Client: The target is the NTF2-related export protein from Meloidogyne. The antibody Fv meets it where helices, strands and loops come together.

Target: MAYNTNFDQVGQAFIAHYYSKFDVPDVAARTAGLTDLYDADLSFMTFEGTPVRGRAAILEKFGSLQFRSIQHAITMTDCQPLPDGSILVTVIGQLKTDDDPVNSFNHCFVLKPNTTGSFYISNEIFRLILH

Starting Fv: VH: QVELVQSGAEVKKPGESLKISCKGSGYIFLFYNIGWVRQAPGKGLEWMGIILLAFDDTRYSPSFQGQVTISADKSISTAYLQWSSLKASDTAMYYCARIQRGTDASVALYWGQGTLVTVSS VL: DIALTQPASVSGSPGQSITISCTGTSSDIGDLDYISWYQQHPGKAPKLMIYEVSKRPSGVSNRFSGSKSGNTASLTISGLQAEDEADYYCSSFDDSLYYAVFGGGTKLTVL

Backbone model:
Amino acid sequence: MAYNTNFDQVGQAFIAHYYSKFDVPDVAARTAGLTDLYDADLSFMTFEGTPVRGRAAILEKFGSLQFRSIQHAITMTDCQPLPDGSILVTVIGQLKTDDDPVNSFNHCFVLKPNTTGSFYISNEIFRLILH
Amino acid sequence: QVELVQSGAEVKKPGESLKISCKGSGYIFLFYNIGWVRQAPGKGLEWMGIILLAFDDTRYSPSFQGQVTISADKSISTAYLQWSSLKASDTAMYYCARIQRGTDASVALYWGQGTLVTVSS
Amino acid sequence: DIALTQPASVSGSPGQSITISCTGTSSDIGDLDYISWYQQHPGKAPKLMIYEVSKRPSGVSNRFSGSKSGNTASLTISGLQAEDEADYYCSSFDDSLYYAVFGGGTKLTVL
Repeated sequence: MAYNTNFDQVGQAFIAHYYSKFDVPDVAARTAGLTDLYDADLSFMTFEGTPVRGRAAILEKFGSLQFRSIQHAITMTDCQPLPDGSILVTVIGQLKTDDDPVNSFNHCFVLKPNTTGSFYISNEIFRLILH
Repeated sequence: QVELVQSGAEVKKPGESLKISCKGSGYIFLFYNIGWVRQAPGKGLEWMGIILLAFDDTRYSPSFQGQVTISADKSISTAYLQWSSLKASDTAMYYCARIQRGTDASVALYWGQGTLVTVSS
Repeated sequence: DIALTQPASVSGSPGQSITISCTGTSSDIGDLDYISWYQQHPGKAPKLMIYEVSKRPSGVSNRFSGSKSGNTASLTISGLQAEDEADYYCSSFDDSLYYAVFGGGTKLTVL
């Protein structure tokens, strides 16, 4: 097992791409843009305390969110290499949906290389930060 | 959308050097690997090698080890295939492909349009 | 070393079904579990039609199907159409060596 020396470059590029695909007005476009980032079976997301497993269920969860517009404003992104070549990514930022008040959020990912050496989201946690 | 755009056709003489490119867009370049495939005129597909971009690692088929160099410039999402001294037998179409996991094994789902290299005296 | 053998050509008439074979020279059923099939029209890049024996990528017609039996993988094209005229390659990717093997290719002619 070896740490990935490119962990920060991979993680930063991932975050820019992820929100560029999430922050679109059309649900079908959002779903299509995120599909390739998740594994059919191995991806596991906890969204506001609710566990969701697998690409299909994760994308369905995103399709069920009730807003017409969304924007993530990233405050910071921190990346760490893991012993198995995976990359831990944590994001702190601000989120605005429709005309709602802005809320802070934390969004965490583990990016895991599969046996072919390409990456997918193996774990994901999203939380609004409420006072 | 995912796109691999290769550099244009090349006409060269034996002994000249050459570097051709494959630029990826519409995806996270470092998330995937880039493989290179050769097709001589009227012939089948031949695997040349692969670069594992996130790991700075290259793997060559035995037939091409020491014959070509596979590299990348990650800052511009571009992979390269390079010869230091071309031979007439290097005349071929060269494809790049994005290598990704299907379910349990690697597949080449997205391909560049190809670069025709002609080497003649 | 694994090698993949394909017939040089096959032909069929519009509306018929045809099958293209891909036989491994080293019999390991695991090696054939990951066979892919690529379609290539003249002057174009290959297109993935089937992966992992029988799975279709999004956007590929269900007229294309794959199977294996023993040491032979097969690509079947049903309802043959003029645009199916192309070269077809089987392939196996060794994920531990990051190495792909291609069959010699089969030219499909639609009569």

How is each candidate judged?

Consultant: Structures and outcomes alike are computed, not measured, with each effect drawn from a comparison of predicted interfaces. HC and LC mark the antibody's heavy and light chains, and numbering is sequential along each chain. Every candidate is compared with the working design, the best so far.

Client: What happens with HC Ile28Tyr and LC Asp95Thr?

Consultant: The pair is expected to hurt badly. HC Ile28, in CDR-H1, rests against the target's helical Ala13, Phe14 and His17, while LC Asp95 only grazes target Thr115 and Thr116. Tyrosine may be too bulky beside the helix, but the candidate cannot be placed reliably, so the cause is uncertain.

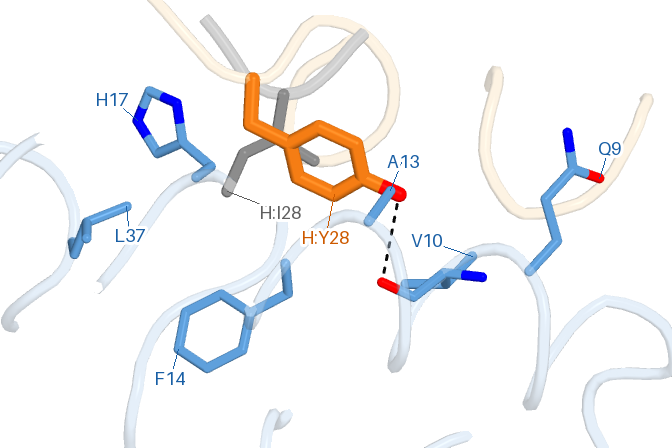
HC Ile28Tyr near target Ala13, Phe14 and His17, with the old side chain gray, the new one orange and target residues blue. Only one of the repeated predictions is pictured each time, with dashes for its possible hydrogen bonds; a bond that most other predictions lack is treated as absent in the text.

Client: And HC Leu30Ile, Ala54Ile and Arg101Trp?

Consultant: These are also expected to hurt greatly. HC Leu30 lies against target Gln9 and Val10, HC Ala54 hydrogen-bonds through its backbone to target Asn4 and Asn6, and HC Arg101 forms a salt bridge with target Asp39. Altered branching, added bulk or lost charge could each matter; no dependable structure emerges to tell them apart.

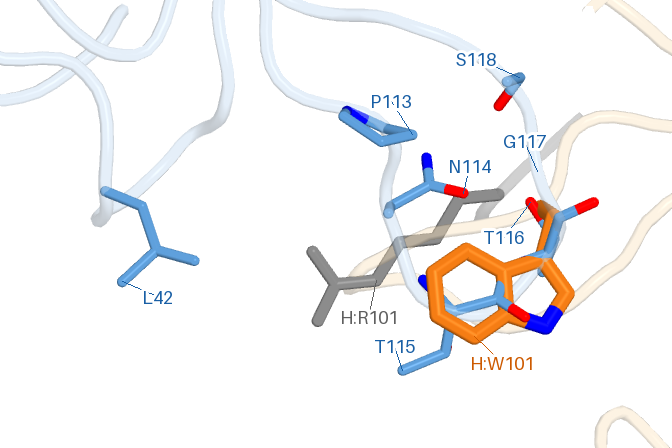
HC Arg101Trp, overlaid on the earlier pose, near target Asn114, Thr115 and Thr116.

Client: What about HC Ile28Thr, Arg101Tyr and Ala105Glu?

Consultant: They are expected to hurt severely, so the start remains the working design. Threonine offers the target helix less hydrophobic surface, tyrosine cannot keep the salt bridge, and glutamate puts a charge near target Thr116. These are only possible causes, since the new arrangement is unresolved.

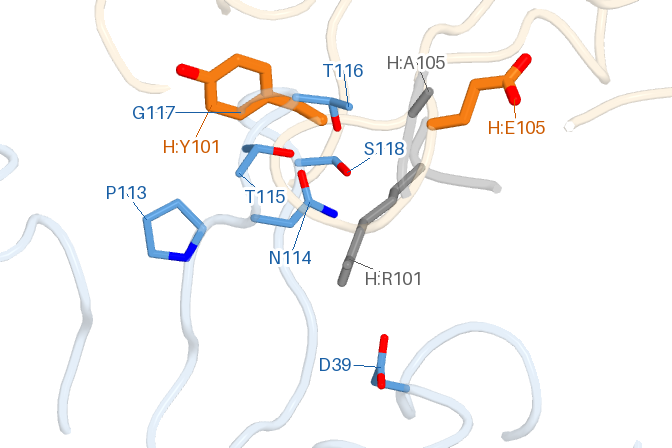
HC Arg101Tyr and Ala105Glu, overlaid on the earlier pose, near target Asp39, Asn114 and Thr116.

Client: How do HC Leu52Asn, HC Gln100Thr and LC Tyr99Ser fare?

Consultant: They are expected to help, and all enter the working design. HC Leu52, in CDR-H2, has no steady contact, whereas asparagine's amide hydrogen-bonds to the backbone of target Gly117. The other new side chains make no lasting contact. Elsewhere, LC Asp95 gains a hydrogen bond to target Thr115, and HC Ala54 loses its bond to target Asn4. Giving the target backbone a polar partner plausibly contributes, though that substitution is not isolated.

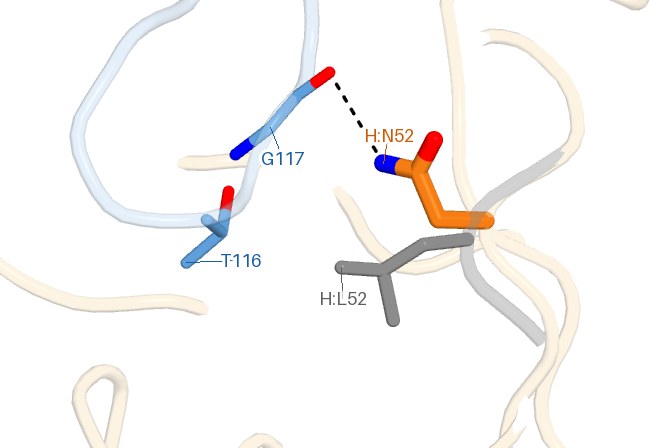
HC Leu52Asn beside target Thr116 and Gly117.

Client: What of HC Gly26Ile, HC Leu30Asp and LC Phe93Gln?

Consultant: This set is expected to hurt a great deal. Beforehand, HC Gly26 skims target His17, HC Leu30 covers target Gln9 and Val10, and LC Phe93 leans on target Thr116. Making two hydrophobic contacts polar may be costly, as may losing glycine's flexibility, but there is no trustworthy model to check.

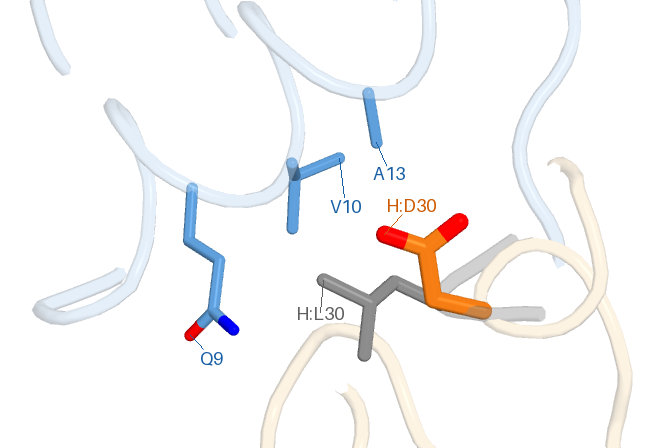
HC Leu30Asp, overlaid on the earlier pose, near target Gln9, Val10 and Ala13.

Client: And HC Phe31Pro, Ala54Phe and Phe55Tyr?

Consultant: Together they are expected to hurt sharply, leaving the antibody's placement uncertain. HC Phe31 nestles among target Val10, Phe14, Leu37, Leu111 and Phe119, and shares a backbone hydrogen bond with that last residue. Proline removes the aromatic ring and constrains the backbone, making it a reasonable suspect. However, HC Ala54 and Phe55 also touch target Phe119, so enlarging them could crowd it.

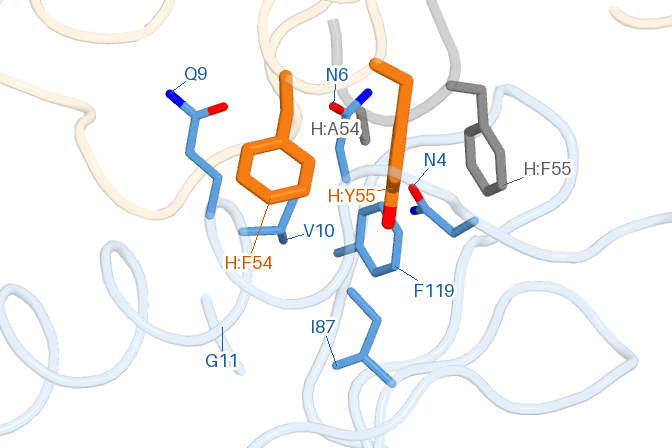
HC Phe55Tyr and Ala54Phe, overlaid on the earlier pose, near target Asn4, Asn6 and Phe119.

Client: What do HC Asn33Gln and Thr103Asp do?

Consultant: The pair is expected to help and is carried forward. The longer glutamine keeps asparagine's hydrogen bond to the backbone of target Thr116, while HC position 103 has no stable contact before or after. The benefit may be indirect, through CDR-H3: HC Arg101 regains its salt bridge with target Asp39, and HC Ser106 settles against target Thr116.

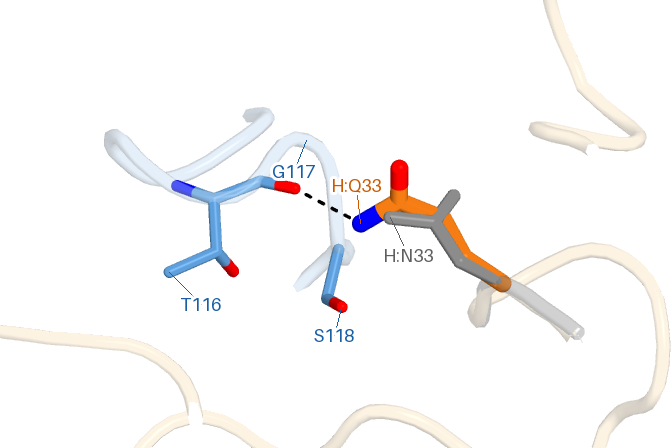
HC Asn33Gln beside target Thr116, Gly117 and Ser118.

Client: How about HC Tyr32Trp, Leu53Ile and Phe55Tyr?

Consultant: This candidate is expected to hurt and is set aside. HC Trp32 keeps the contact with target Ser118 and adds Asp36. The hydroxyl of HC Tyr55 bonds to the backbone of target Gly85, and HC position 53 still just brushes target Asn6. HC Arg98 gains a salt bridge with target Asp36, although HC Ser106 leaves target Thr116. With so much gained, the contacts do not explain the decline.

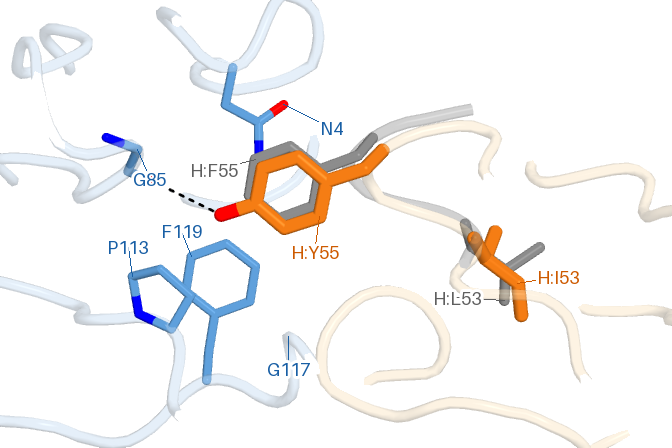
HC Phe55Tyr and Leu53Ile near target Asn4, Gly85, Pro113 and Phe119.

Client: What follows from HC Phe31Tyr, Asp104Ile and Ala105Asp?

Consultant: They are expected to hurt heavily, and no convincing complex results. HC Asp104 and Ala105 only skirt target Thr115 and Thr116, whereas HC Phe31 occupies the hydrophobic pocket. A hydroxyl buried there might lack a partner, though the shifted charge in CDR-H3 could also be responsible.

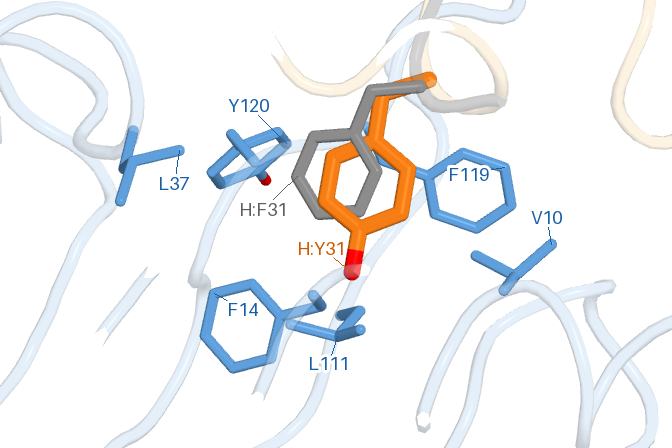
HC Phe31Tyr, overlaid on the earlier pose, among target Val10, Phe14, Leu37, Leu111 and Phe119.

Client: And HC Gln33Leu, HC Arg101Leu and LC Tyr98Leu?

Consultant: The combination is expected to help and becomes the working design. HC Leu33 trades a backbone hydrogen bond for close contact along target Thr116, Gly117 and Ser118. HC Leu101 still touches target Asn114 but loses the salt bridge, and LC position 98 stays peripheral. A snug nonpolar fit may outweigh the lost polar bonds, but individual contributions cannot be separated here.

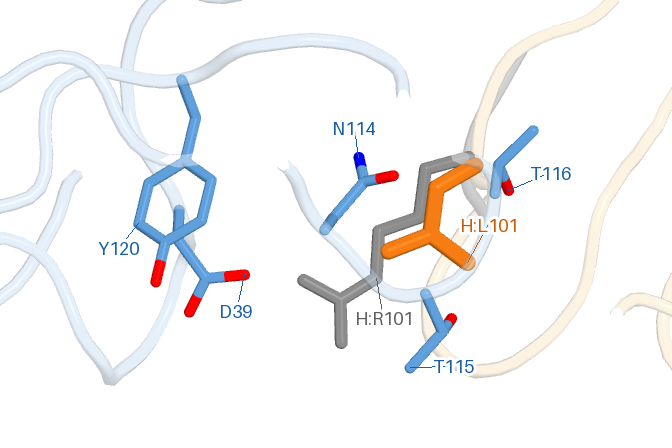
HC Arg101Leu near target Asp39, Asn114 and Thr115.

Client: What about reversing one substitution, with HC Leu101Arg alone?

Consultant: That is expected to help, so arginine returns to the working design. It keeps the contact with target Asn114 and adds a hydrogen bond to target Thr115, which leucine's side chain cannot make. The salt bridge does not reappear, and HC Tyr32 loosens from target Ser118. This suggests the previous candidate improves despite its leucine at HC position 101.

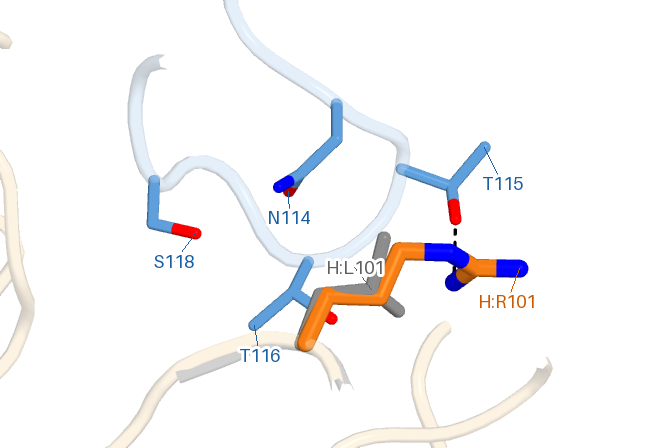
HC Leu101Arg beside target Asn114, Thr115 and Thr116.

Client: How do HC Leu30Val, Tyr32Trp and Ile99Thr compare?

Consultant: They are expected to hurt considerably, with no reliable geometry to inspect. The shorter valine may not reach target Gln9 and Val10 as leucine does. HC Tyr32 and Ile99 touch the target only lightly, but replacing them could disturb the antibody's loops.

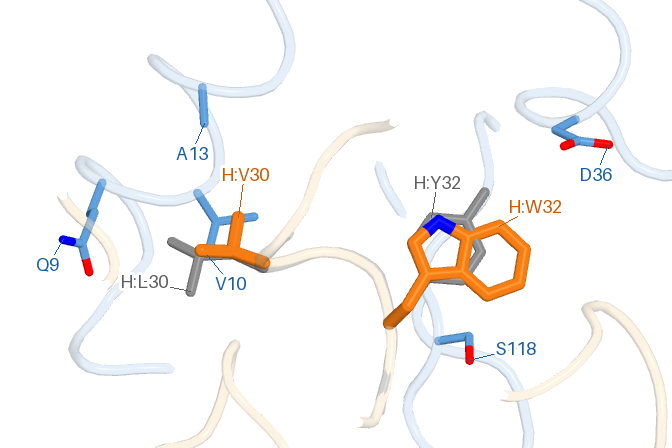
HC Leu30Val and Tyr32Trp near target Gln9, Val10, Asp36 and Ser118.

Client: And HC Arg101Tyr by itself?

Consultant: It is expected to hurt, so arginine stays. Tyrosine preserves both the contact with target Asn114 and the hydrogen bond to target Thr115. However, HC Leu33 slips off target Gly117, and HC Thr100 loses a hydrogen bond it has by now formed with target Ser118. The rigid ring may unsettle its neighbours where flexible arginine accommodates them.

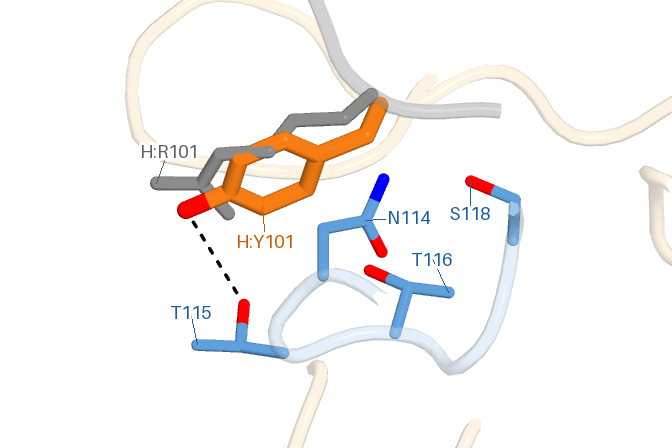
HC Arg101Tyr beside target Asn114, Thr115 and Ser118.

Client: What does HC Leu30Arg do?

Consultant: On its own, it is expected to hurt greatly. Leucine fits against target Gln9 and Val10, while the arginine candidate has no credible placement. A long, charged side chain probably suits this helical patch poorly.

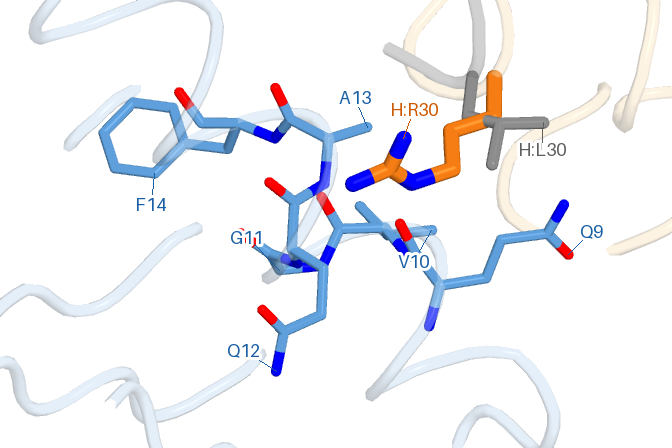
HC Leu30Arg, overlaid on the earlier pose, near target Gln9, Val10 and Ala13.

Client: Which design is best overall?

Consultant: It is the working design after HC Leu101Arg, with a confidently modelled interface predicted to be far better than the start's. It carries HC Asn33Leu, Leu52Asn, Gln100Thr and Thr103Asp, plus LC Tyr98Leu and Tyr99Ser.

Final Fv: VH: QVELVQSGAEVKKPGESLKISCKGSGYIFLFYLIGWVRQAPGKGLEWMGIINLAFDDTRYSPSFQGQVTISADKSISTAYLQWSSLKASDTAMYYCARITRGDDASVALYWGQGTLVTVSS VL: DIALTQPASVSGSPGQSITISCTGTSSDIGDLDYISWYQQHPGKAPKLMIYEVSKRPSGVSNRFSGSKSGNTASLTISGLQAEDEADYYCSSFDDSLLSAVFGGGTKLTVL

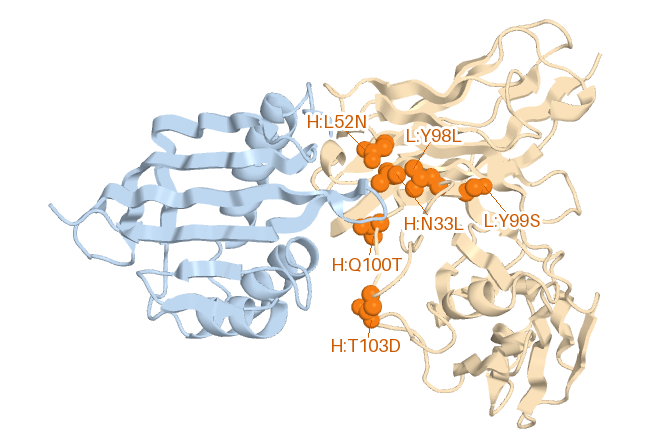
The whole final complex, with the target pale blue, the binder pale orange and side chains that differ from the start as orange spheres.

Client: So what does this target want from a binder?

Consultant: The predictions favor a hydrophobic CDR-H1, with HC Phe31 in the pocket and the aliphatic HC Ile28 and Leu30 against the helix. Beside target Phe119, they favor keeping the small HC Ala54 and aromatic HC Phe55, while the polar HC Asp56 and Lys74 bond to target Asn6.

Along target Asn114 to Ser118, they favor nonpolar contact from HC Leu33 amid hydrogen bonds from HC Asn52, Thr100, Arg101 and Ser106.

Single substitutions argue against arginine at HC position 30, and against leucine or tyrosine at HC position 101. Grouped substitutions, with less certain blame, discourage other changes at HC positions 28, 30 and 31, and extra bulk at HC positions 32, 54 and 55. Added contacts alone do not ensure better predicted binding.